# A nanobody interface on the acyl carrier protein of Yersinia ruckeri

A helical leucine, next in sequence to a tryptophan, lay at the centre of the modelled site on the acyl carrier protein of Yersinia ruckeri, where all three binding loops of the starting nanobody met it. All structures and changes in binding described here were computed by a predictive model, and none was measured.

Target sequence: MGTLTNNTVGDGIVVESSFDWFQRQLRLISISNPSEYRPESRLILDLHIDSLEMLELVIAVEKKTARPLADDIWLEWTTIKDVTDYLDLANAEPVR

Starting nanobody, numbered sequentially along the chain: QVQLVESGGGLVQAGGSLRLACIASGRTSSIFRVAWFRQAPGKEREFVAAIIWAVDLTYYGESVKGRFTISRDNAKNTVYLQMNRLKPEDTAVYFCAALDRLGPGLREPEIYAFWGQGTQVTVSS

In silico complex, binder last:
Amino acid sequence: MGTLTNNTVGDGIVVESSFDWFQRQLRLISISNPSEYRPESRLILDLHIDSLEMLELVIAVEKKTARPLADDIWLEWTTIKDVTDYLDLANAEPVR
Amino acid sequence: QVQLVESGGGLVQAGGSLRLACIASGRTSSIFRVAWFRQAPGKEREFVAAIIWAVDLTYYGESVKGRFTISRDNAKNTVYLQMNRLKPEDTAVYFCAALDRLGPGLREPEIYAFWGQGTQVTVSS
Repeated sequence: MGTLTNNTVGDGIVVESSFDWFQRQLRLISISNPSEYRPESRLILDLHIDSLEMLELVIAVEKKTARPLADDIWLEWTTIKDVTDYLDLANAEPVR
Repeated sequence: QVQLVESGGGLVQAGGSLRLACIASGRTSSIFRVAWFRQAPGKEREFVAAIIWAVDLTYYGESVKGRFTISRDNAKNTVYLQMNRLKPEDTAVYFCAALDRLGPGLREPEIYAFWGQGTQVTVSS
């Protein structure tokens, strides 16, 4: 799975944005494939994510962050922005 | 295919307690979670509390945390809302709702598939 963004870390690696990464997961996992995803798109009401797809998304996020995703976090999600905000926070607060 | 009936509402003095019940029937084995919502006159429906059916994990709205307790009696297919230290601001119609699939949107009323008729709770000052 390739990663290409205009974001760069100090070692010269181009880092994919959380939004672009999550869009790729949605296209891989969901049968629905709208032409446009927006931060305000609602996972259930707009994107029609079903139970299996939701589980696959939770697992993908856990792998991406290399940390367990607590149920009380993902249960609160409603939009793409909620997921990408979590990803941004998880990337900004590594164990160091 | 899931039916929900609320009971236990009524008039109570501020500082008092009430216990609401939500009795589920039909295909209750499909329930993933049950939530209580409330709606005061002129306001939008507000999330109160939720319980994950199989494992008794519970979640609360900020305005009720520490005062309300959601619980479940598996043998009776019933979810309870124990409401303590009631305030006039708790006056509302209380609805139970069920979601029959795994999903997020814990606090979002629109994703819940089944709803009860509601029971009135009135807290006098």

That leucine, target Leu75, touched binder Phe32 in CDR1, Tyr59 in CDR2 and several residues of CDR3. CDR3 also covered a hydrophobic patch formed by target Ile44, Leu45, Met54 and Trp74, and made salt bridges to target Glu76 and Arg42. A script chose the mutations, and each mutant was built from and compared with the best design so far, termed the incumbent.

## CDR3 along the target backbone, and the CDR2 periphery

The first mutant combined G105I and E108I in CDR3. Binder Gly105 had formed main-chain hydrogen bonds with target Leu75 and Trp77, while Glu108 had rested against target Thr78. The modelled interface deteriorated sharply, and the nanobody could no longer be placed reliably. A branched side chain at 105 may have held the backbones apart, although its effect was not separated from that of E108I.

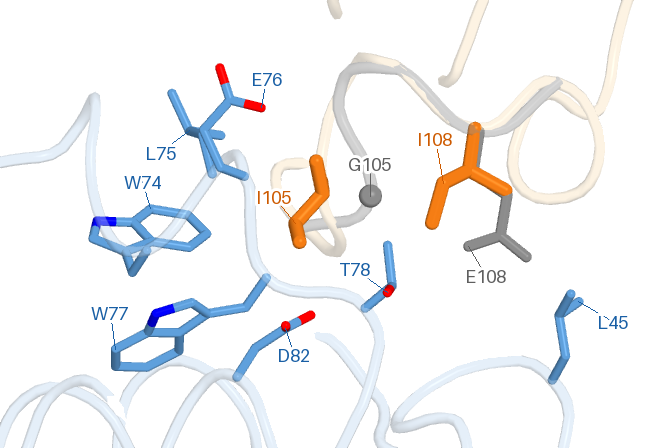
G105I and E108I overlaid on the earlier pose near target Leu75, Trp77 and Thr78, with old side chains gray, new ones orange and target residues blue. These views use one predicted model apiece and draw its polar contacts as dashes; a bond that most other predictions lack is treated as absent in the text.

R107P and E108T replaced the binder's salt-bridge partner for target Glu76 and its contact with target Thr78. Together they were predicted to diminish binding greatly. No trustworthy complex emerged. Proline removes the charge and restricts the backbone, and either change could have unsettled the loop, as could the threonine beside it.

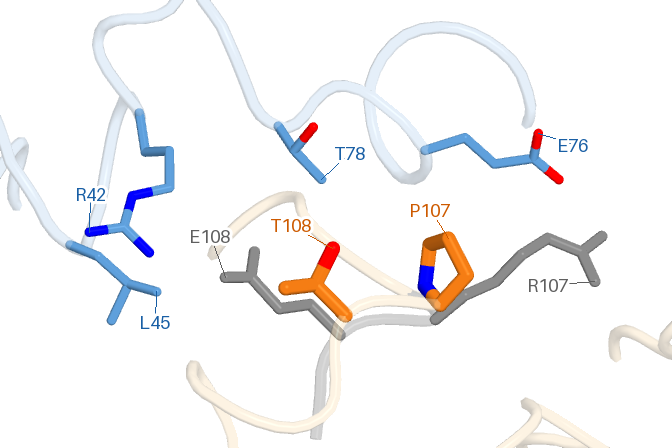
R107P and E108T near target Glu76 and Thr78.

V55S changed a CDR2 valine that had no persistent contact with the target. It was expected to enhance affinity, and the mutant became the incumbent. Serine made no lasting contact either, so the contacts did not explain the gain.

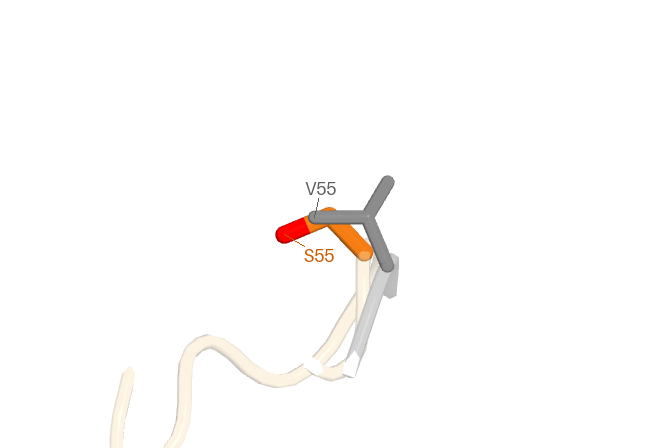
V55S, with no target residue near enough to be drawn.

G105F altered only the binder glycine bonded to the backbone of target Leu75 and Trp77. Predicted binding fell steeply, and the model found no dependable arrangement of the complex. Glycine has no side chain and adopts backbone angles that other residues disfavor, and the close approach of the chains probably relied on one or both properties.

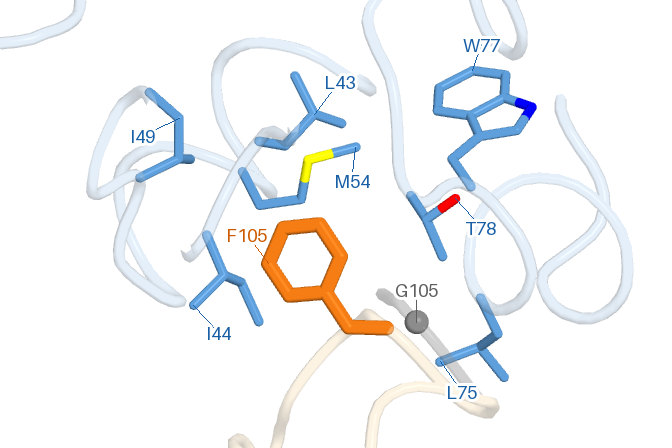
G105F among target Ile44, Met54, Leu75 and Trp77.

## The hydrophobic patch and the neighboring glutamate

R33L and L102W were introduced together. Binder Arg33 in CDR1 had only grazed target Leu75, whereas Leu102 in CDR3 had lain against target Ser51, Met54 and Trp74, with a backbone hydrogen bond to the serine. The pair was expected to hurt badly. Leu33 made no stable contact, and Trp102 kept the old leucine's contacts while adding target Leu55. Elsewhere, binder Arg101 and Leu106 lost their hydrogen bonds to target Ile49 and Leu75, respectively. The bulky indole may have displaced the loop, though R33L could have contributed.

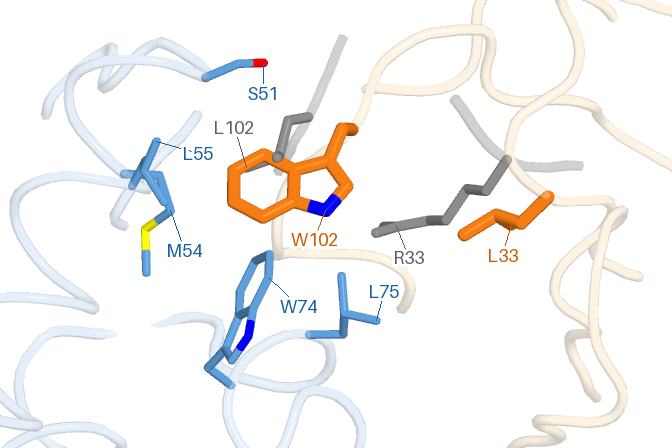
L102W and R33L with target Ser51, Met54, Leu55, Trp74 and Leu75.

The next mutant paired R33I, at the same marginal CDR1 position, with P104I. In the incumbent, binder Pro104 nestled among target Leu43, Ile44, Met54, Trp74, Leu75 and Trp77. A large reduction in affinity was expected, and no credible binding mode remained. Isoleucine is hydrophobic but lacks the ring that may have shaped this turn; the share of R33I was unresolved.

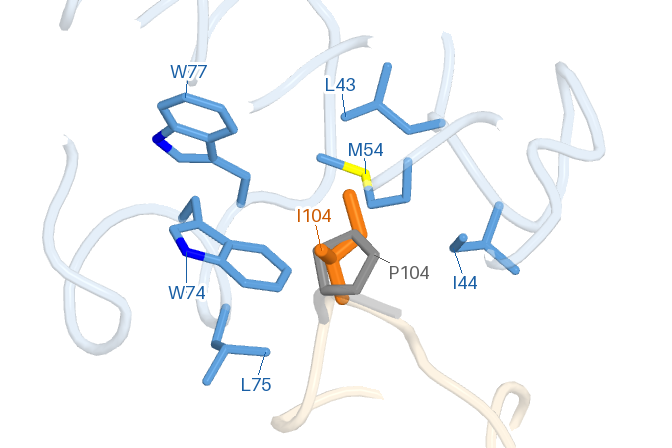
P104I among target Ile44, Met54, Trp74 and Trp77.

R107S exchanged the binder arginine that lay against target Glu76 and paired with its charge. The modelled interface deteriorated markedly. Serine held no consistent contact with the target, presumably because it was too short to reach the glutamate and offered no opposite charge.

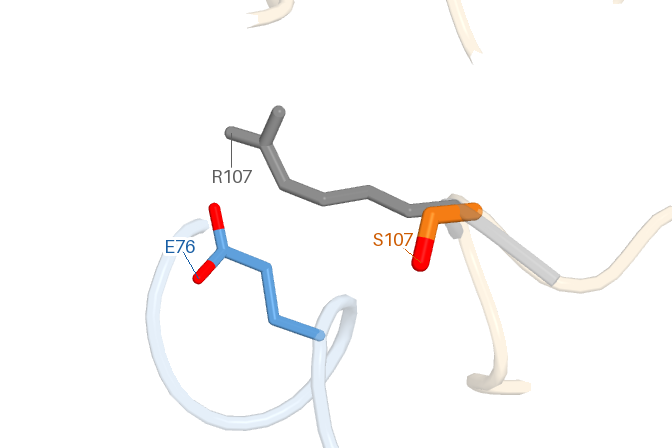
R107S beside target Glu76.

L99S and L102F changed two CDR3 leucines, the first without a regular target contact and the second seated on target Ser51, Met54 and Trp74. This mutant was predicted to diminish binding severely. Ser99 stayed out of contact, while Phe102 traded target Met54 for Leu55. Among other shifts, binder Leu106 again lost its hydrogen bond to target Leu75, and binder Ile111 left target Ile44. The resemblance to the tryptophan mutant suggested that aromatic rings at 102 distort the loop, although neither was tested alone.

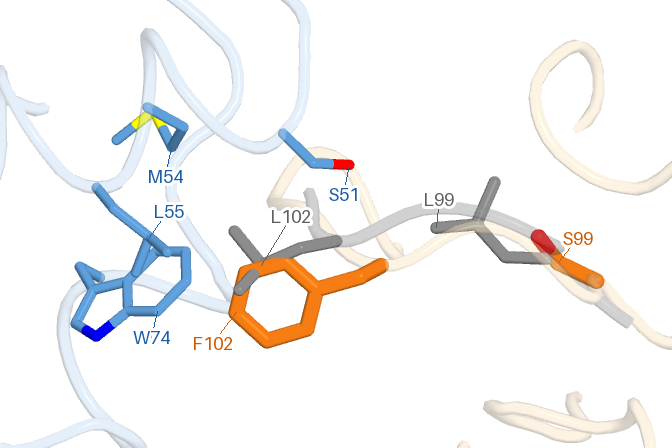
L102F and L99S with target Ser51, Met54, Leu55 and Trp74.

R33S and R107D replaced the binder arginines that brushed target Leu75 and bridged to target Glu76, respectively. They were expected to reduce affinity drastically, and the nanobody's placement became uncertain. Aspartate at 107 would face a like charge, making repulsion a plausible contributor alongside any effect of R33S.

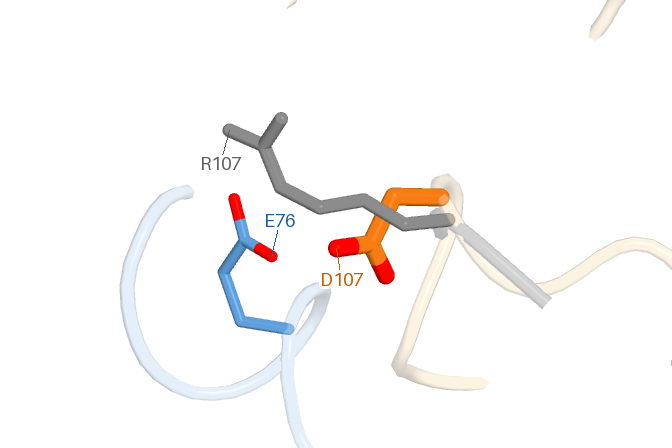
R107D overlaid on the earlier pose beside target Glu76.

L102E put a carboxylate where the binder leucine had touched target Ser51, Met54 and Trp74. It was expected to hurt, though less than the preceding pair. Glu102 kept the backbone hydrogen bond to target Ser51 but packed against target Trp74 alone. A charged group was probably a poor match for this largely nonpolar surface.

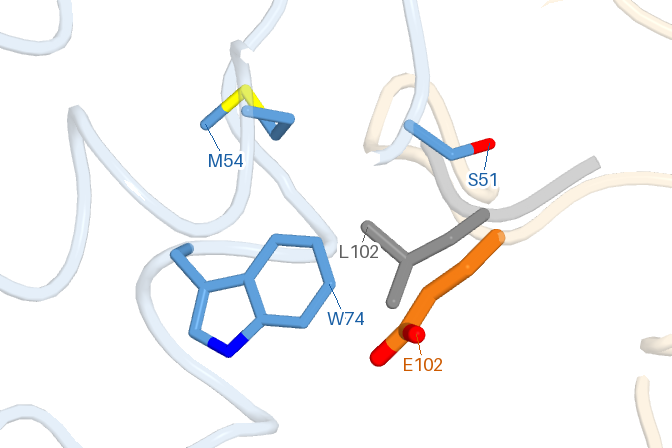
L102E near target Ser51, Met54 and Trp74.

With R107F, an aromatic ring replaced the binder arginine paired with target Glu76. Predicted binding diminished, but less than with serine. Phenylalanine still lay against the glutamate without forming a salt bridge, which suggested that bulk preserved part of arginine's contribution and that charge supplied more.

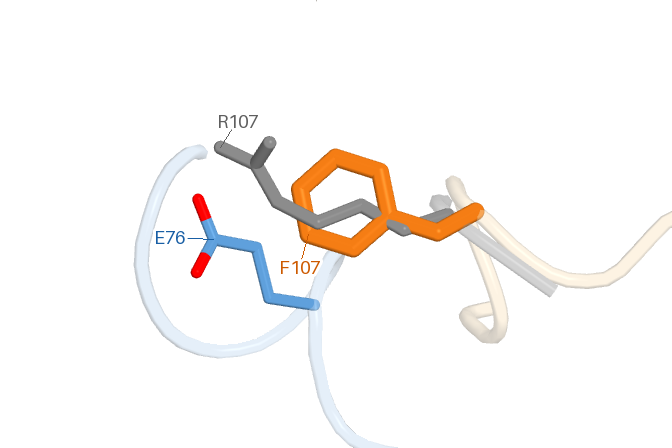
R107F beside target Glu76.

## CDR2 and the flanks of CDR3

Y59L and G105S altered the CDR2 tyrosine resting on target Asp72 and Leu75, and the CDR3 glycine bonded to target Leu75 and Trp77. The modelled interface deteriorated greatly, leaving no reliable geometry to inspect. Even serine may have been too much at 105, but the loss of the tyrosine confounded that reading.

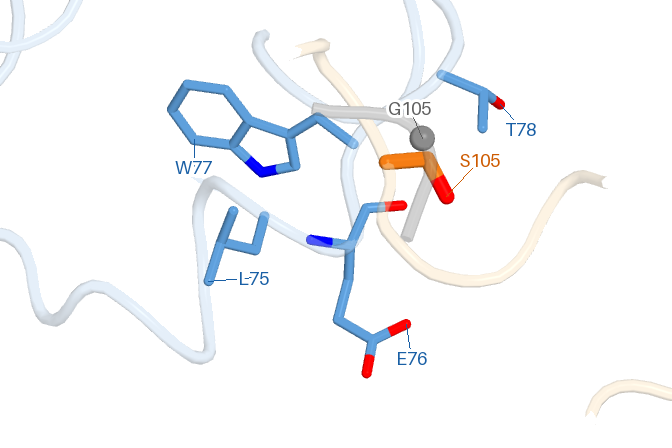
G105S overlaid on the earlier pose near target Leu75, Glu76, Trp77 and Thr78.

Y59N changed the same tyrosine and came with I111L, at a CDR3 residue touching target Ile44 and Leu45. The combination was predicted to boost binding, and both mutations joined V55S in the incumbent. Asn59 gave up the tyrosine's packing for a hydrogen bond to target Glu76, and Leu111 kept the isoleucine's partners. Binder Leu57 gained target Asp72 and binder Leu102 gained target Leu55, while binder Arg101 lost its hydrogen bond and Arg107 retained only its salt bridge. An amide may suit this acidic edge, or leucine may fit the hydrophobic patch better; neither mutation could be credited alone.

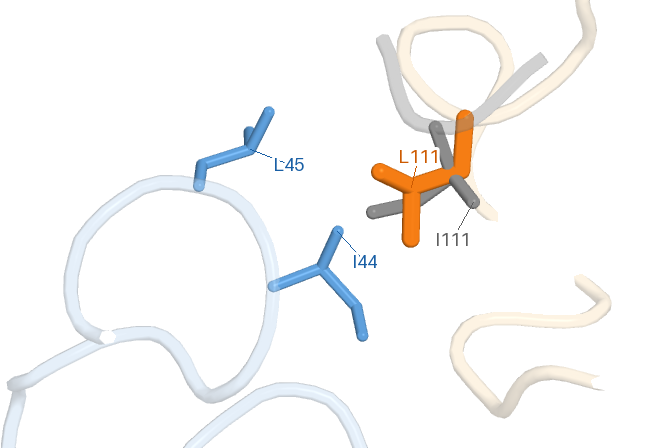
I111L against target Ile44 and Leu45.

L102M and L106I followed in CDR3. Binder Leu102 had contacted target Ser51, Met54, Leu55 and Trp74, and binder Leu106 had both touched and hydrogen-bonded to target Leu75. The modelled interface improved, and both mutations were carried forward. Met102 kept its predecessor's contacts except target Met54, Ile106 kept its own and added target Glu76, and binder Pro104 lost target Leu75. Flexible methionine might settle where rigid rings could not, and branched isoleucine might steady the backbone, but their contributions were not separated.

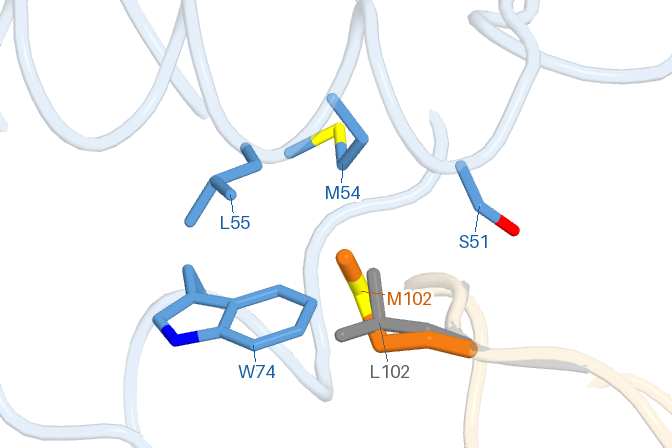
L102M with target Ser51, Met54, Leu55 and Trp74.

## The CDR3 turn and its surroundings

P104L replaced the binder proline, which now lay against target Ile44, Met54, Trp74 and Trp77. It was expected to reduce affinity substantially. Leucine reached target Leu43 and Leu75 but lost target Trp77. As with isoleucine earlier, hydrophobicity seemed insufficient, implying that proline's compact shape or backbone constraint mattered more than a wider reach.

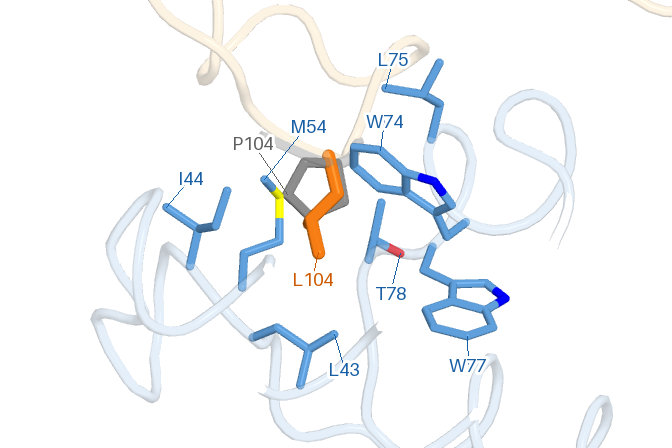
P104L among target Leu43, Ile44, Met54, Trp74, Leu75 and Trp77.

I106P and R107Q changed the binder isoleucine bonded to the backbone of target Leu75 and the arginine bridging to target Glu76. A large loss of binding was predicted. Pro106 touched only target Glu76, and Gln107 had no sustained contact. Proline lacks an amide hydrogen and glutamine lacks a charge, which probably accounted for the missing hydrogen bond and salt bridge.

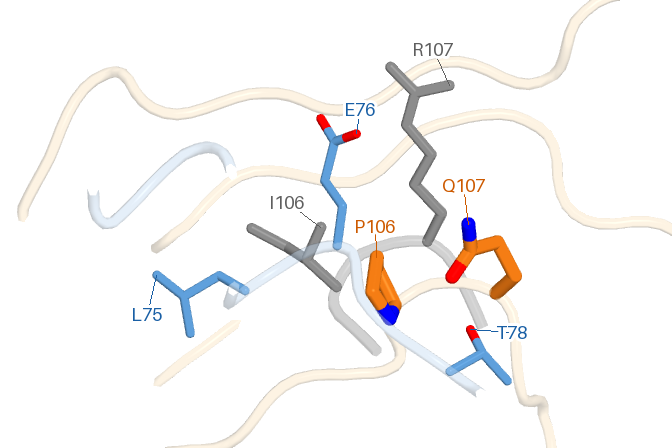
I106P and R107Q near target Leu75, Glu76 and Thr78.

R101N shortened a CDR3 arginine that by then only skimmed target Ser51. The mutation was expected to hurt. Asparagine skimmed the same serine, and neighboring binder residues even gained packing, so the contacts offered no clear explanation. Weaker long-range attraction to the acidic target was one possibility.

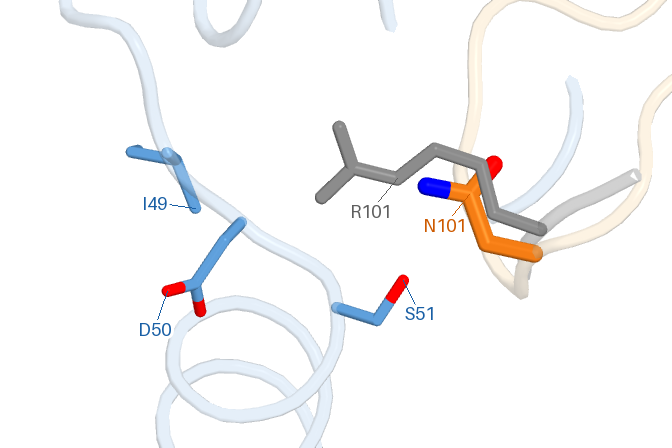
R101N near target Ile49, Asp50 and Ser51.

I106P was also combined with L111D, changing the binder residues that lay on target Leu75 and Glu76 and on target Ile44 and Leu45, respectively. The modelled interface deteriorated severely, with no convincing placement of the nanobody. Proline would forfeit the backbone hydrogen bond and aspartate would set a charge against nonpolar side chains, so both may have been costly.

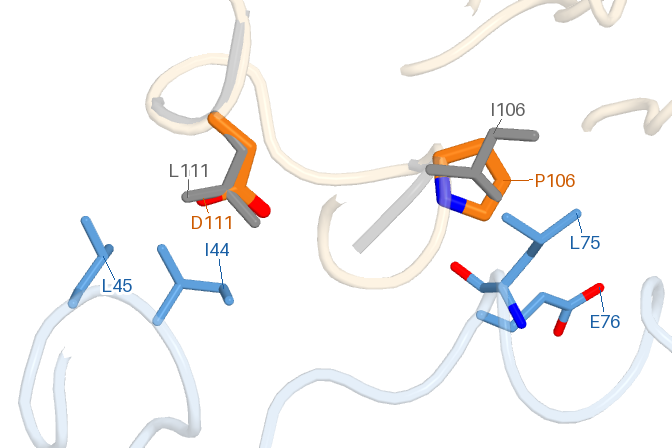
I106P and L111D overlaid on the earlier pose near target Ile44, Leu45, Leu75 and Glu76.

L57F and G105H enlarged a CDR2 leucine touching target Asp71 and Asp72, and the CDR3 glycine bonded to target Leu75 and Trp77. They were predicted to diminish binding greatly, and the complex could not be modelled with confidence. The result matched every other replacement of Gly105, pointing again to crowding or backbone strain, although L57F was never examined alone.

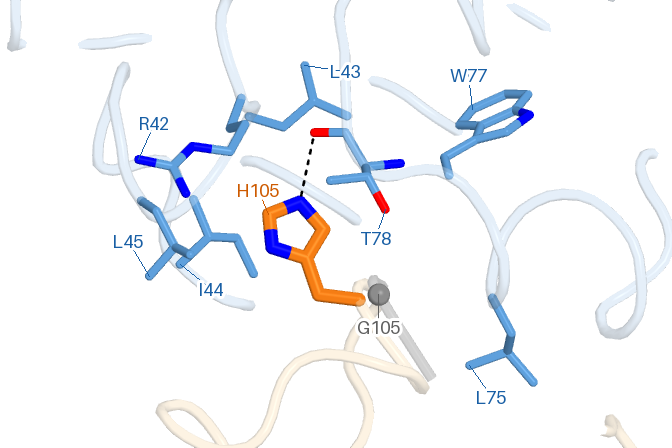
G105H near target Ile44, Leu75, Trp77 and Thr78.

## The interface as a whole

The best design carried V55S, Y59N, L102M, L106I and I111L. Its interface was modelled confidently, and its predicted binding was far better than that of the starting nanobody.

Final sequence: QVQLVESGGGLVQAGGSLRLACIASGRTSSIFRVAWFRQAPGKEREFVAAIIWASDLTNYGESVKGRFTISRDNAKNTVYLQMNRLKPEDTAVYFCAALDRMGPGIREPELYAFWGQGTQVTVSS

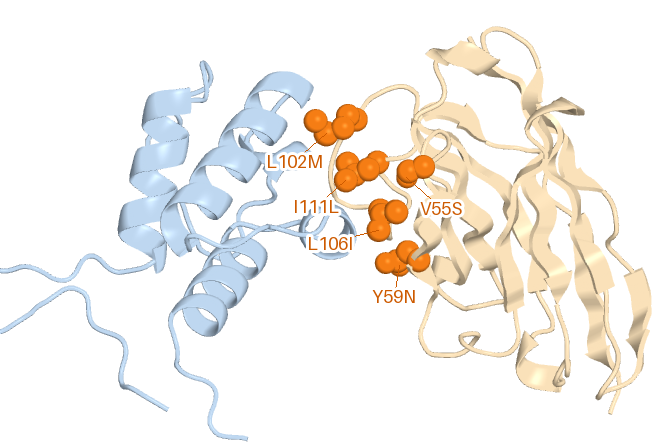
The final complex, with the target pale blue, the binder pale orange and side chains that differ from the start shown as orange spheres.

The predictions favored a CDR3 lying directly along the target backbone at Leu75 and Trp77. On the binder, this called for proline at 104, glycine at 105 and an aliphatic residue with a free backbone amide at 106. Flanking that turn, they favored nonpolar, nonaromatic side chains: methionine or leucine at 102 against target Trp74, and leucine or isoleucine at 111 against target Ile44 and Leu45. Target Glu76 was best met by binder Arg107, accompanied in the best design by a hydrogen bond from Asn59. Binder Ser55 and Arg101 were also preferred, for reasons the contacts did not reveal.

The changes to avoid, on these predictions, were any replacement of binder Pro104 or Gly105, loss of the positive charge at 107, and an acid at 102. Evidence from paired mutations also argued against aromatic rings at 102, proline at 106 and an acid at 111.